Interviewer: The starting design is an antibody Fv against a bacterial type II toxin of the RelE/ParE family.

The target reads: MKIVWLSLAQRDLASIFAYYQNAAGNDVAARLVQRIVHSASNLIDHPYLGPPSATTDGVHELQVARLPYVLPYRVVNERIEILRVFHESQDRPSAWQNK

The Fv reads: VH: EVKLHQSGAELVNPGASVKISCKAPGYIDEISILEWVKQRPGHGLEWIGEILLLLGATNYNEKFKDKATFTADTSSNTAYMQLSSLTSDDSAVYYCAKYRTRYWGQGTTVTVSS VL: DIELTQSPSSMYASLGERVTITCKASQDVSDYLNWFQQKPGKSPKTLIYHASNLMDGVPSRFSGSGSGQDYSLIISSLEFEDMGIYYCLQFGTDTVTFGGGTKLELK

A model of the two together, with the target as the first chain:
Amino acid sequence: MKIVWLSLAQRDLASIFAYYQNAAGNDVAARLVQRIVHSASNLIDHPYLGPPSATTDGVHELQVARLPYVLPYRVVNERIEILRVFHESQDRPSAWQNK
Amino acid sequence: EVKLHQSGAELVNPGASVKISCKAPGYIDEISILEWVKQRPGHGLEWIGEILLLLGATNYNEKFKDKATFTADTSSNTAYMQLSSLTSDDSAVYYCAKYRTRYWGQGTTVTVSS
Amino acid sequence: DIELTQSPSSMYASLGERVTITCKASQDVSDYLNWFQQKPGKSPKTLIYHASNLMDGVPSRFSGSGSGQDYSLIISSLEFEDMGIYYCLQFGTDTVTFGGGTKLELK
């Protein structure tokens, strides 16, 4: 099972990193994005760890432990595709988009 | 199975620097974090820190922040660790690891001559 | 840093015996704990991930249990190839820490 970060998810990570670099310094930003990426690795052994999305068929949502981030993802052809990196305080879209 | 391949053993002089590499398998749209661990007989294992290759984001164990420097080459999915100002305390086996030390490289022995 | 205390530090056991190795954390690690085996001259091999999840290719005689601060690795029926040193590690914080190890030898 492979984890693939779609282009929007990669952009989300870069934006989060840049924001926290400015707001709280390099060390805080690095630890934050690394915890987000490490959380996704749990899906390799447990692809369905995240509950199903209420809005999008075939999509699951992984809550990043102890952080206000959610990873919408899907399991396709022996791959786990991370669609976005979404902050809990943001309004959720009506459906998760593909890359 | 994730196979991590590390550079070969190093014999170095005190006060010098050494650079160890760790190559991970990579595929399109993978985001890799590579971790570094030190093992000495009688001192157990110590996590040195990690680097997210895509962004160059580093997290160091505070004990090692003045000893180790991480760099990366994302095109080859390779992480590097440089150890500076070597002393006999730096003689150890160094491992790279992935997925919260779930997968381990073969180890690189560093020997600092007296 | 979270301190991990393994017990025992070493032990002898017979083939077919049930073996239990414990790991106590200085604070709650919320199941973010792995077990790995290391044989002399070899790199570590992870057995159990996230407290209780058996890694692919690891024999079913291995299991992990526990929660909070108290975790155990269990070998239900010891086999000859199980000799080696067993470590726990935690990743419940940003800094990974390791137990001191448990050396398992044939009686």
């Amino acid at each position: 099972m492979k984890i693939v970060w779609l282009s929007l998810a990669q952009r989300d990570l870069a934006s989060i990193f840049a924001y926290y670099q400015n707001a709280a310094g390099n060390d805080v930003a690095a630890r934050l994005v690394q915890r987000i990426v490490h959380s996704a690795s749990n899906l390799i052994d447990h692809p369905y760890l995240g509950p199903p999305s209420a809005t999008t068929d075939g999509v699951h949502e992984l809550q990043v432990a102890r952080l206000p981030y959610v990873l919408p993802y899907r399991v396709v052809n022996e791959r786990i595709e991370i669609l976005r990196v979404f902050h809990e305080s943001q309004d959720r879209p009506s459906a998760w988009q593909n890359k | 199975e994730v196979k991590l391949h590390q550079s070969g053993a190093e014999l170095v002089n005190p006060g010098a620097s050494v650079k160890i590499s760790c190559k991970a398998p990579g595929y399109i749209d993978e985001i890799s974090i590579l971790e570094w661990v030190k093992q000495r007989p009688g001192h157990g294992l110590e996590w040195i820190g990690e680097i997210l290759l895509l962004l160059g984001a580093t997290n160091y164990n505070e004990k090692f922040k003045d000893k180790a420097t991480f760099t990366a080459d994302t095109s080859s999915n390779t992480a590097y660790m440089q150890l500076s100002s070597l002393t006999s305390d730096d003689s150890a086996v160094y491992y790279c690891a992935k997925y919260r030390t779930r997968y381990w490289g073969q180890g690189t022995t560093v020997t600092v001559s007296s | 840093d979270i301190e991990l205390t393994q017990s025992p530090s070493s032990m002898y056991a017979s083939l077919g015996e049930r073996v239990t190795i414990t790991c106590k954390a200085s604070q709650d690690v919320s199941d973010y704990l792995n077990w790995f085996q290391q044989k002399p001259g070899k790199s570590p091999k992870t057995l159990i991930y996230h407290a209780s999840n058996l890694m692919d290719g690891v024999p079913s005689r291995f299991s992990g249990s526990g929660s909070g601060q108290d975790y155990s690795l269990i070998i239900s029926s010891l086999e000859f190839e199980d000799m080696g040193i067993y470590y726990c590690l935690q990743f419940g914080t940003d800094t990974v820490t390791f137990g001191g190890g448990t050396k398992l030898e044939l009686k």

How does it sit?

Designer: All structures and binding effects here are computed, with no experimental measurements behind them. H: and L: mark the heavy and light chains, each numbered sequentially, and unprefixed residues are the target's. CDR-H1 runs along the K2–W5 strand, CDR-H2 covers helical residues including F17 and V37, and CDR-H3 reaches H38 through D45. The light chain meets R31 and H46.

Interviewer: The first trial is L:N53R/L:D94S. In CDR-L2, L:N53 hydrogen-bonds to H46; in CDR-L3, L:D94 forms a salt bridge with R31. How is binding affected?

Designer: Very negatively, by prediction, and no reliable pose emerges. Serine gives up the charge pairing and arginine may crowd H46, but their effects can't be separated.

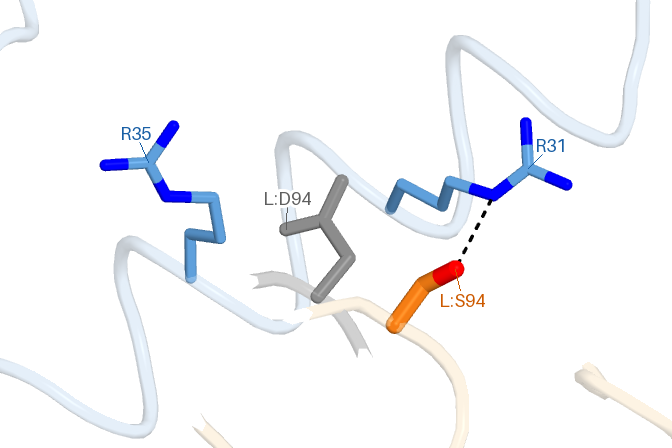
L:D94S beside R31 and R35, with the old side chain gray, the new one orange and target residues blue. The close-ups each come from a single predicted structure, whose polar contacts are dashed; only those that persist from model to model count as bonds in the text.

Interviewer: In CDR-H1, H:D29 touches V4 and hydrogen-bonds to Q10 and W5's backbone, while H:I31 contacts W5 and V37. Does H:D29G/H:I31L gain or lose affinity?

Designer: It gains a great deal of predicted affinity and becomes the current lead. Glycine keeps only the backbone bond, while leucine adds Q10 to the W5 and V37 contacts. Removing aspartate may let leucine settle in, though either change could be responsible.

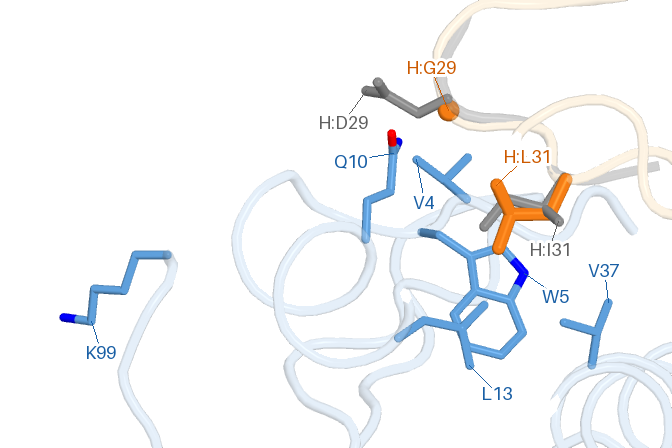
H:D29G/H:I31L near V4, W5, Q10 and V37.

Interviewer: H:T58 in CDR-H2 grazes A30 and Q34, and L:D94 now pairs with both R31 and R35. Is H:T58N/L:D94V predicted to strengthen or weaken binding?

Designer: To weaken it sharply. Asparagine remains marginal, valine finds no lasting contact, and H:L55 loses L13. I suspect the missing salt bridges, though this trial doesn't isolate them.

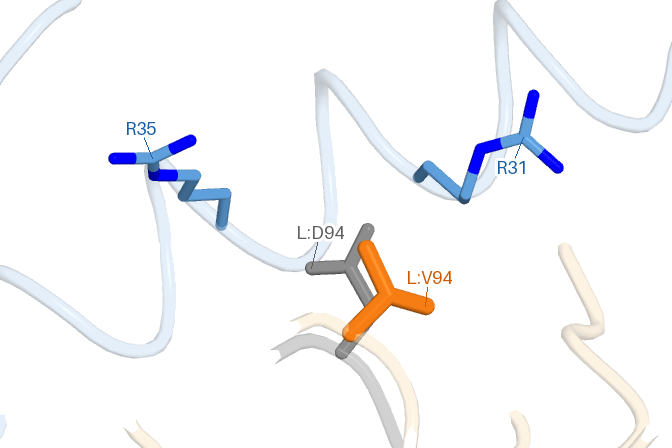
L:D94V with R31 and R35.

Interviewer: H:G29 bonds to W5's backbone, and H:Y99 in CDR-H3 rests against I44. How would H:G29D/H:Y99D change engagement?

Designer: Predicted engagement weakens greatly, leaving the placement uncertain. Aspartate 29 might crowd the new leucine, and aspartate 99 would put charge near hydrophobic I44 and acidic D45.

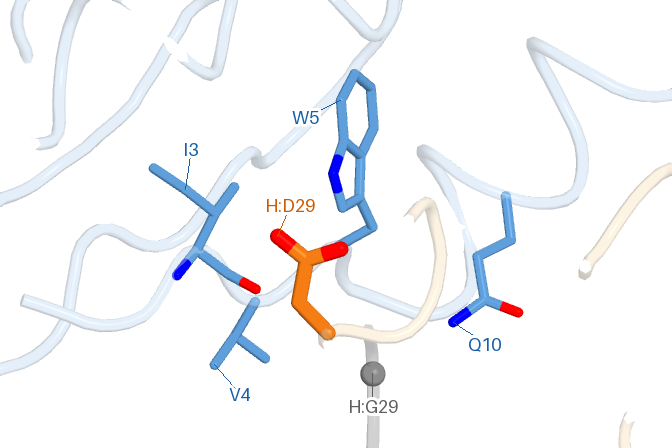
H:G29D near V4, W5 and Q10, overlaid on the earlier pose.

Interviewer: Does H:G29W/H:L31F make a weaker binder? It replaces that same glycine and the leucine contacting W5, Q10 and V37.

Designer: Yes, a much weaker one in the prediction, with no dependable pose. Two aromatic rings may be more than the space beside the strand can hold.

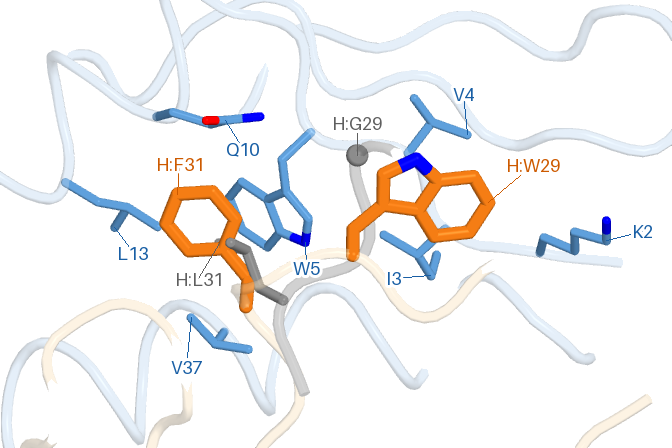
H:G29W/H:L31F around V4, W5, Q10 and V37.

Interviewer: In CDR-H3, H:Y99 meets I44 and H:R102 makes a salt bridge with D45. How is binding affected by H:Y99W/H:R102N?

Designer: It is predicted to suffer badly, and the complex is unresolved. Asparagine cannot replace arginine's charge, and tryptophan adds bulk; either could matter.

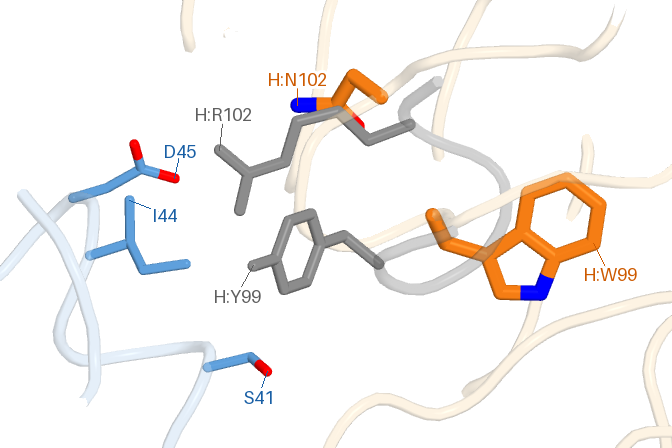
H:Y99W/H:R102N near S41, I44 and D45, overlaid on the earlier pose.

Interviewer: H:E30 in CDR-H1 only brushes I3, as H:I51 in CDR-H2 does Q34. Does H:E30H/H:I51L gain or lose affinity?

Designer: It loses heavily in predicted affinity, without a trustworthy pose. Such faint contacts don't explain that; perhaps these residues support the loops' shapes.

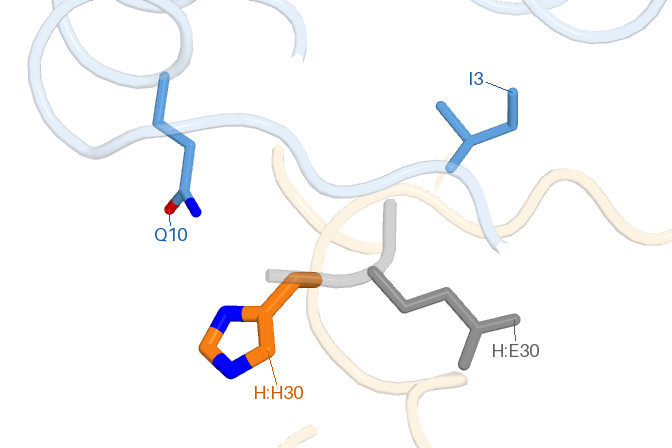
H:E30H near I3 and Q10, overlaid on the earlier pose.

Interviewer: H:Y27 in CDR-H1 lies against K2 and I3 and hydrogen-bonds to I3's backbone. Is H:Y27D predicted to strengthen or weaken binding?

Designer: To weaken it. Aspartate gains a salt bridge with K2 but abandons I3, and H:L55 loses L13. An exposed charge pair apparently can't repay tyrosine's broad surface and hydrogen bond.

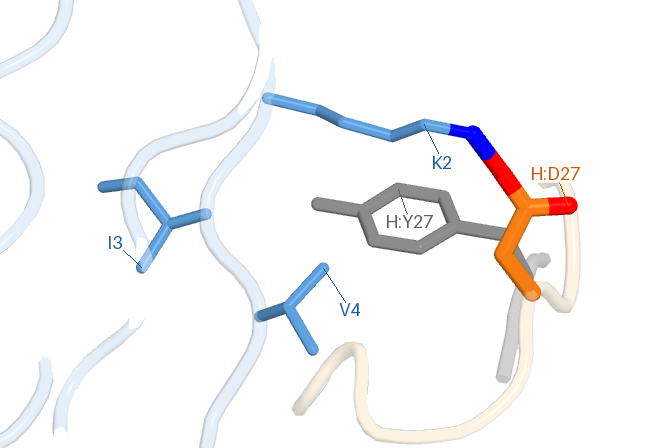
H:Y27D alongside K2, I3 and V4.

Interviewer: H:L55 in CDR-H2 nestles against L13, A14 and F17. How would H:L55S change engagement?

Designer: Modelled engagement drops steeply. Serine holds no stable contact, H:L52 loses V37, and H:A57 loses F17. This hydrophobic patch seems to need a sizeable nonpolar side chain, which may also steady the loop.

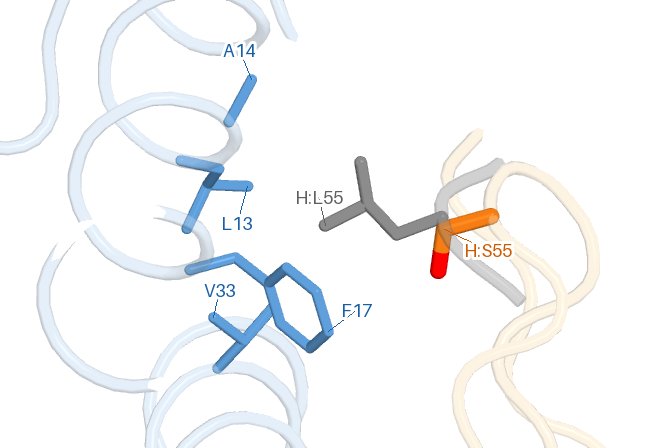
H:L55S facing L13, A14, F17 and V33.

Interviewer: H:N59 in CDR-H2 skims R31 and Q34, while L:S30 in CDR-L1 has no consistent partner. Would H:N59A/L:S30K be a weaker binder?

Designer: No, it is predicted to be stronger, and becomes the current lead. Alanine settles against R31, and the backbone of H:Y60 bonds to that arginine, although H:R100 loses its hydrogen bond to H38. Lysine contacts R66 despite their like charges. A closer approach to R31 seems the likelier benefit, but neither change is tested alone.

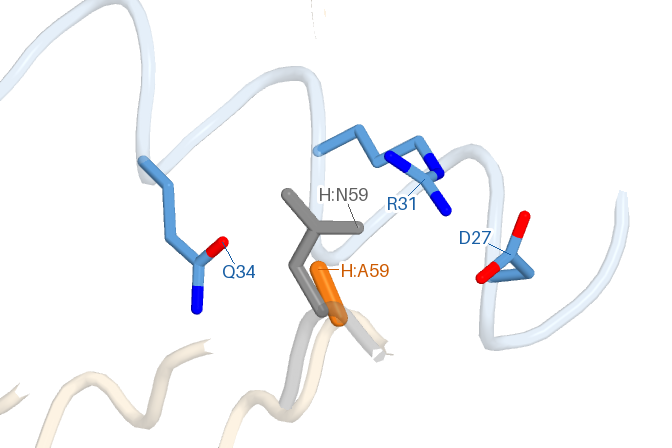
H:N59A near D27, R31 and Q34.

Interviewer: H:I28 in CDR-H1 makes only glancing contact with V4. How is binding affected by H:I28P?

Designer: It isn't, really, in the prediction, so isoleucine stays. Proline is equally peripheral, and the loop apparently tolerates its rigidity.

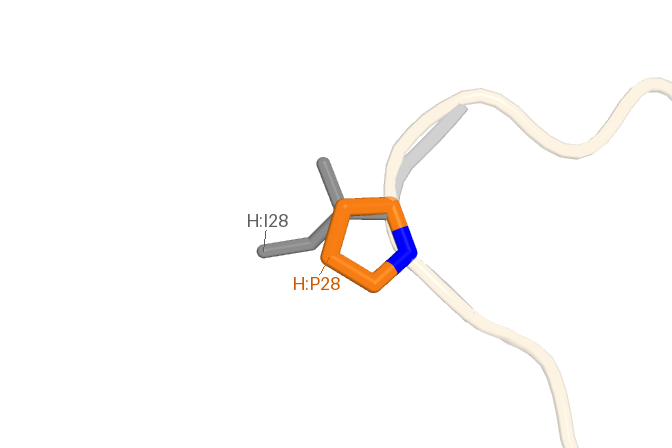
H:I28P, with no target residue close enough to draw.

Interviewer: H:R100 in CDR-H3 leans against H38. Does H:R100G gain or lose affinity?

Designer: It suffers a large predicted loss, and no clear pose remains. Glycine removes the side chain covering H38 and may also loosen this short loop.

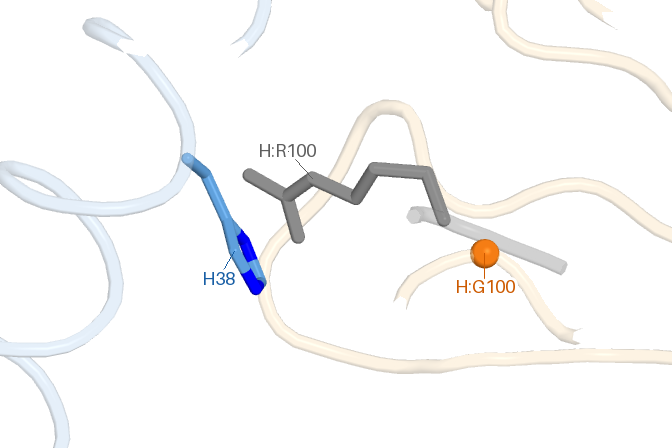
H:R100G beside H38.

Interviewer: H:Y27 holds K2 and I3, and H:G29 bonds to W5. Is H:Y27H/H:G29Y predicted to strengthen or weaken binding?

Designer: To weaken it greatly. Histidine loses I3 and scarcely reaches K2. Tyrosine 29 keeps the backbone bond and adds V4, and H:E30 pairs with K2, but these seemingly don't compensate. Losing tyrosine 27 already hurt by itself, so position 29's share is unclear.

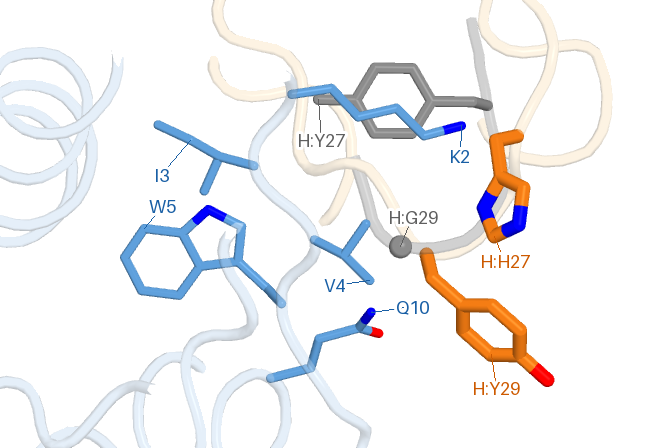
H:Y27H/H:G29Y along K2, I3, V4 and W5.

Interviewer: H:I33 in CDR-H1 fits against Q34, V37 and H38. How would H:I33L change engagement?

Designer: It weakens predicted engagement severely. Leucine retains only Q34, H:Y99 loses S41 and I44, and L:Y49 loses a hydrogen bond to D45. The two side chains are isomers, so isoleucine's branching near the backbone probably supplies the fit against this helix.

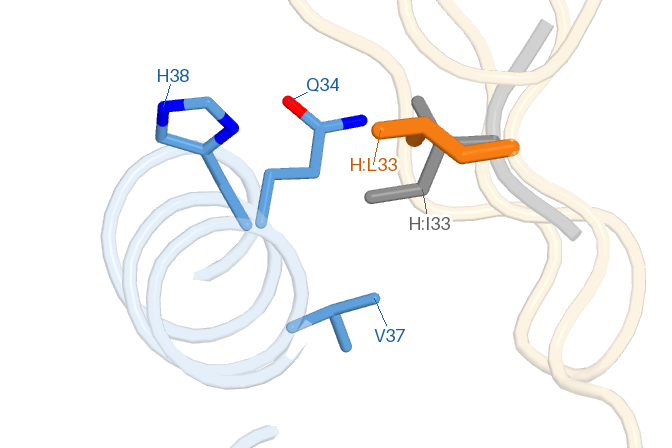
H:I33L against Q34, V37 and H38.

Interviewer: H:T58 still only grazes A30 and Q34. Does H:T58A make a weaker binder?

Designer: A stronger one, as computed, and it becomes the current lead. Alanine is just as marginal, but H:R100 regains its hydrogen bond to H38, while H:Y99 leaves S41 and I44. The local contacts don't explain the gain; a smaller residue may let the Fv shift.

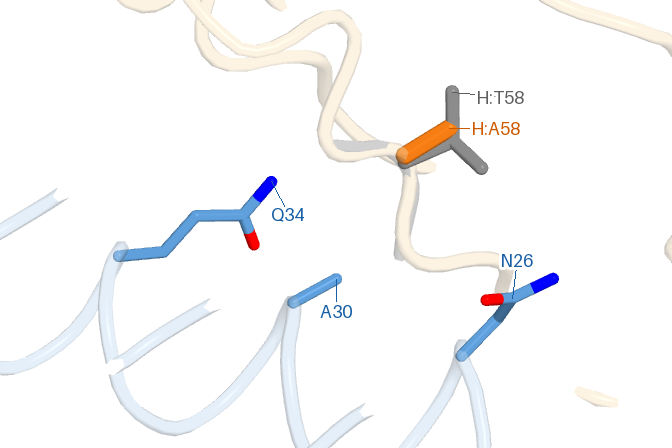
H:T58A near N26, A30 and Q34.

Interviewer: H:A57 in CDR-H2 touches F17 and A30, and its backbone bonds to Q34. How is binding affected by H:A57T?

Designer: Negatively, the prediction says. Threonine keeps F17 and the bond but loses A30. H:Y99 regains I44, yet H:L52 loses V33, H:L55 loses L13, and H:E50 loses a backbone hydrogen bond with Q34. The extra bulk probably nudges CDR-H2 outward.

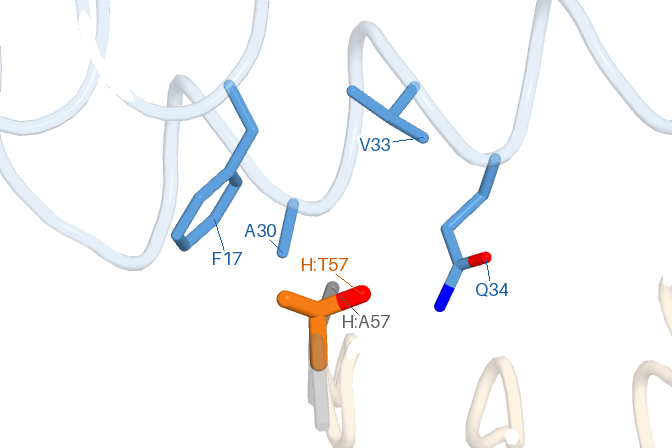
H:A57T among F17, A30, V33 and Q34.

Interviewer: H:Y99 now just brushes S41. Does H:Y99Q gain or lose affinity?

Designer: Neither; predicted affinity is about the same, and tyrosine stays. Glutamine has no persistent contact, while H:L55 picks up V33. The ring seems to contribute little in this lead.

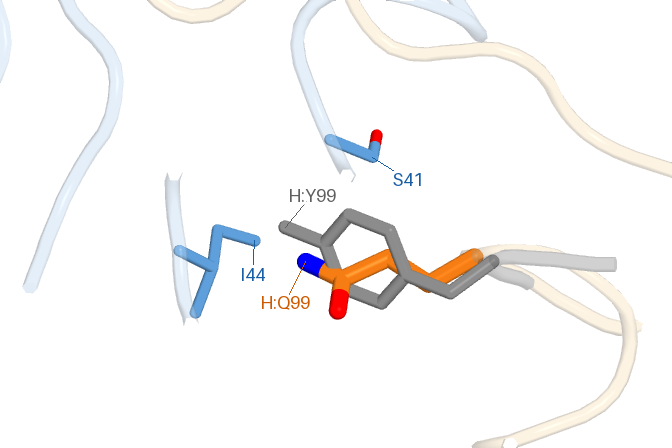
H:Y99Q near S41 and I44.

Interviewer: H:G29 bonds to W5, and H:A59 sits against R31. Is H:G29N/H:A59N predicted to strengthen or weaken binding?

Designer: To weaken it. Asparagine 29 keeps W5 and adds V4 and a hydrogen bond to Q10. Elsewhere, H:Y27 reaches V4, H:Y99 reaches I44 and H:K65 pairs with D27. But asparagine 59 hardly meets R31, and the bonds from H:Y60 to R31 and L:Y49 to D45 disappear. Those losses may outweigh the additions, though the changes aren't separated.

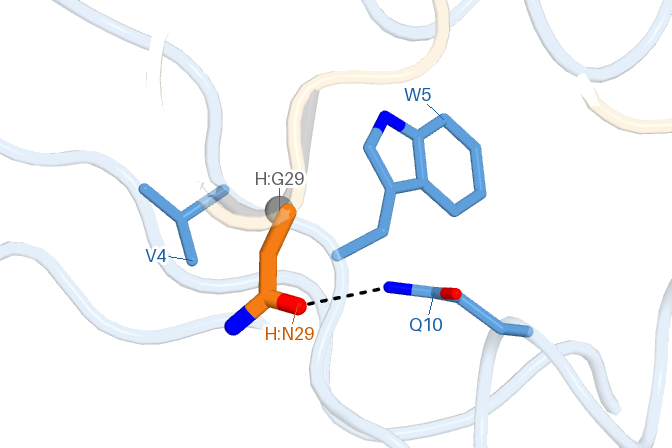
H:G29N beside V4, W5 and Q10.

Interviewer: Which design comes out best?

Designer: The one carrying H:D29G/H:I31L/H:T58A/H:N59A/L:S30K, with a confidently modelled interface and far better predicted binding than the start.

Its sequence is: VH: EVKLHQSGAELVNPGASVKISCKAPGYIGELSILEWVKQRPGHGLEWIGEILLLLGAAAYNEKFKDKATFTADTSSNTAYMQLSSLTSDDSAVYYCAKYRTRYWGQGTTVTVSS VL: DIELTQSPSSMYASLGERVTITCKASQDVKDYLNWFQQKPGKSPKTLIYHASNLMDGVPSRFSGSGSGQDYSLIISSLEFEDMGIYYCLQFGTDTVTFGGGTKLELK

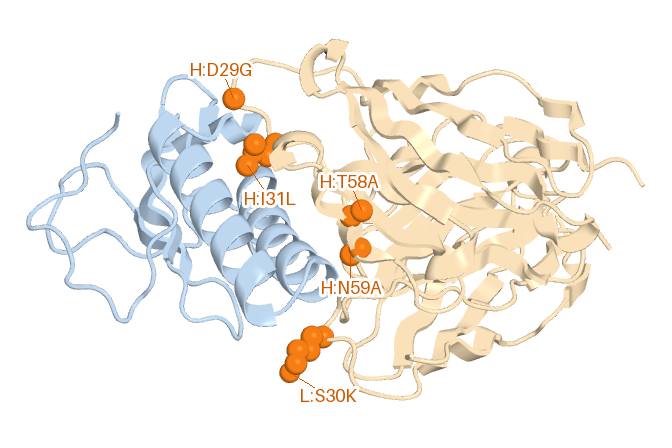
The final complex, with the target pale blue, the binder pale orange and side chains differing from the start as orange spheres.

Interviewer: What does this target want from a binder?

Designer: The predictions favor a closely fitted, largely nonpolar heavy-chain surface. Single changes support tyrosine at H:27 against K2 and I3, isoleucine at H:33 against V37 and H38, leucine at H:55 against L13, A14 and F17, and arginine at H:100 beside H38. They also favor small alanines at H:57 and H:58.

On evidence from paired changes only, they favor glycine at H:29 bonding to the strand, leucine at H:31 against W5, alanine at H:59 beside R31, and aspartate at L:94 for R31 and R35. H:I28 and H:Y99 each tolerate a substitution, and the value of L:K30 is unsettled.

They argue against adding bulk where the loops sit close, making H:55 small and polar, or trading a well-fitted side chain for an exposed salt bridge. Even an isomer can spoil the predicted fit.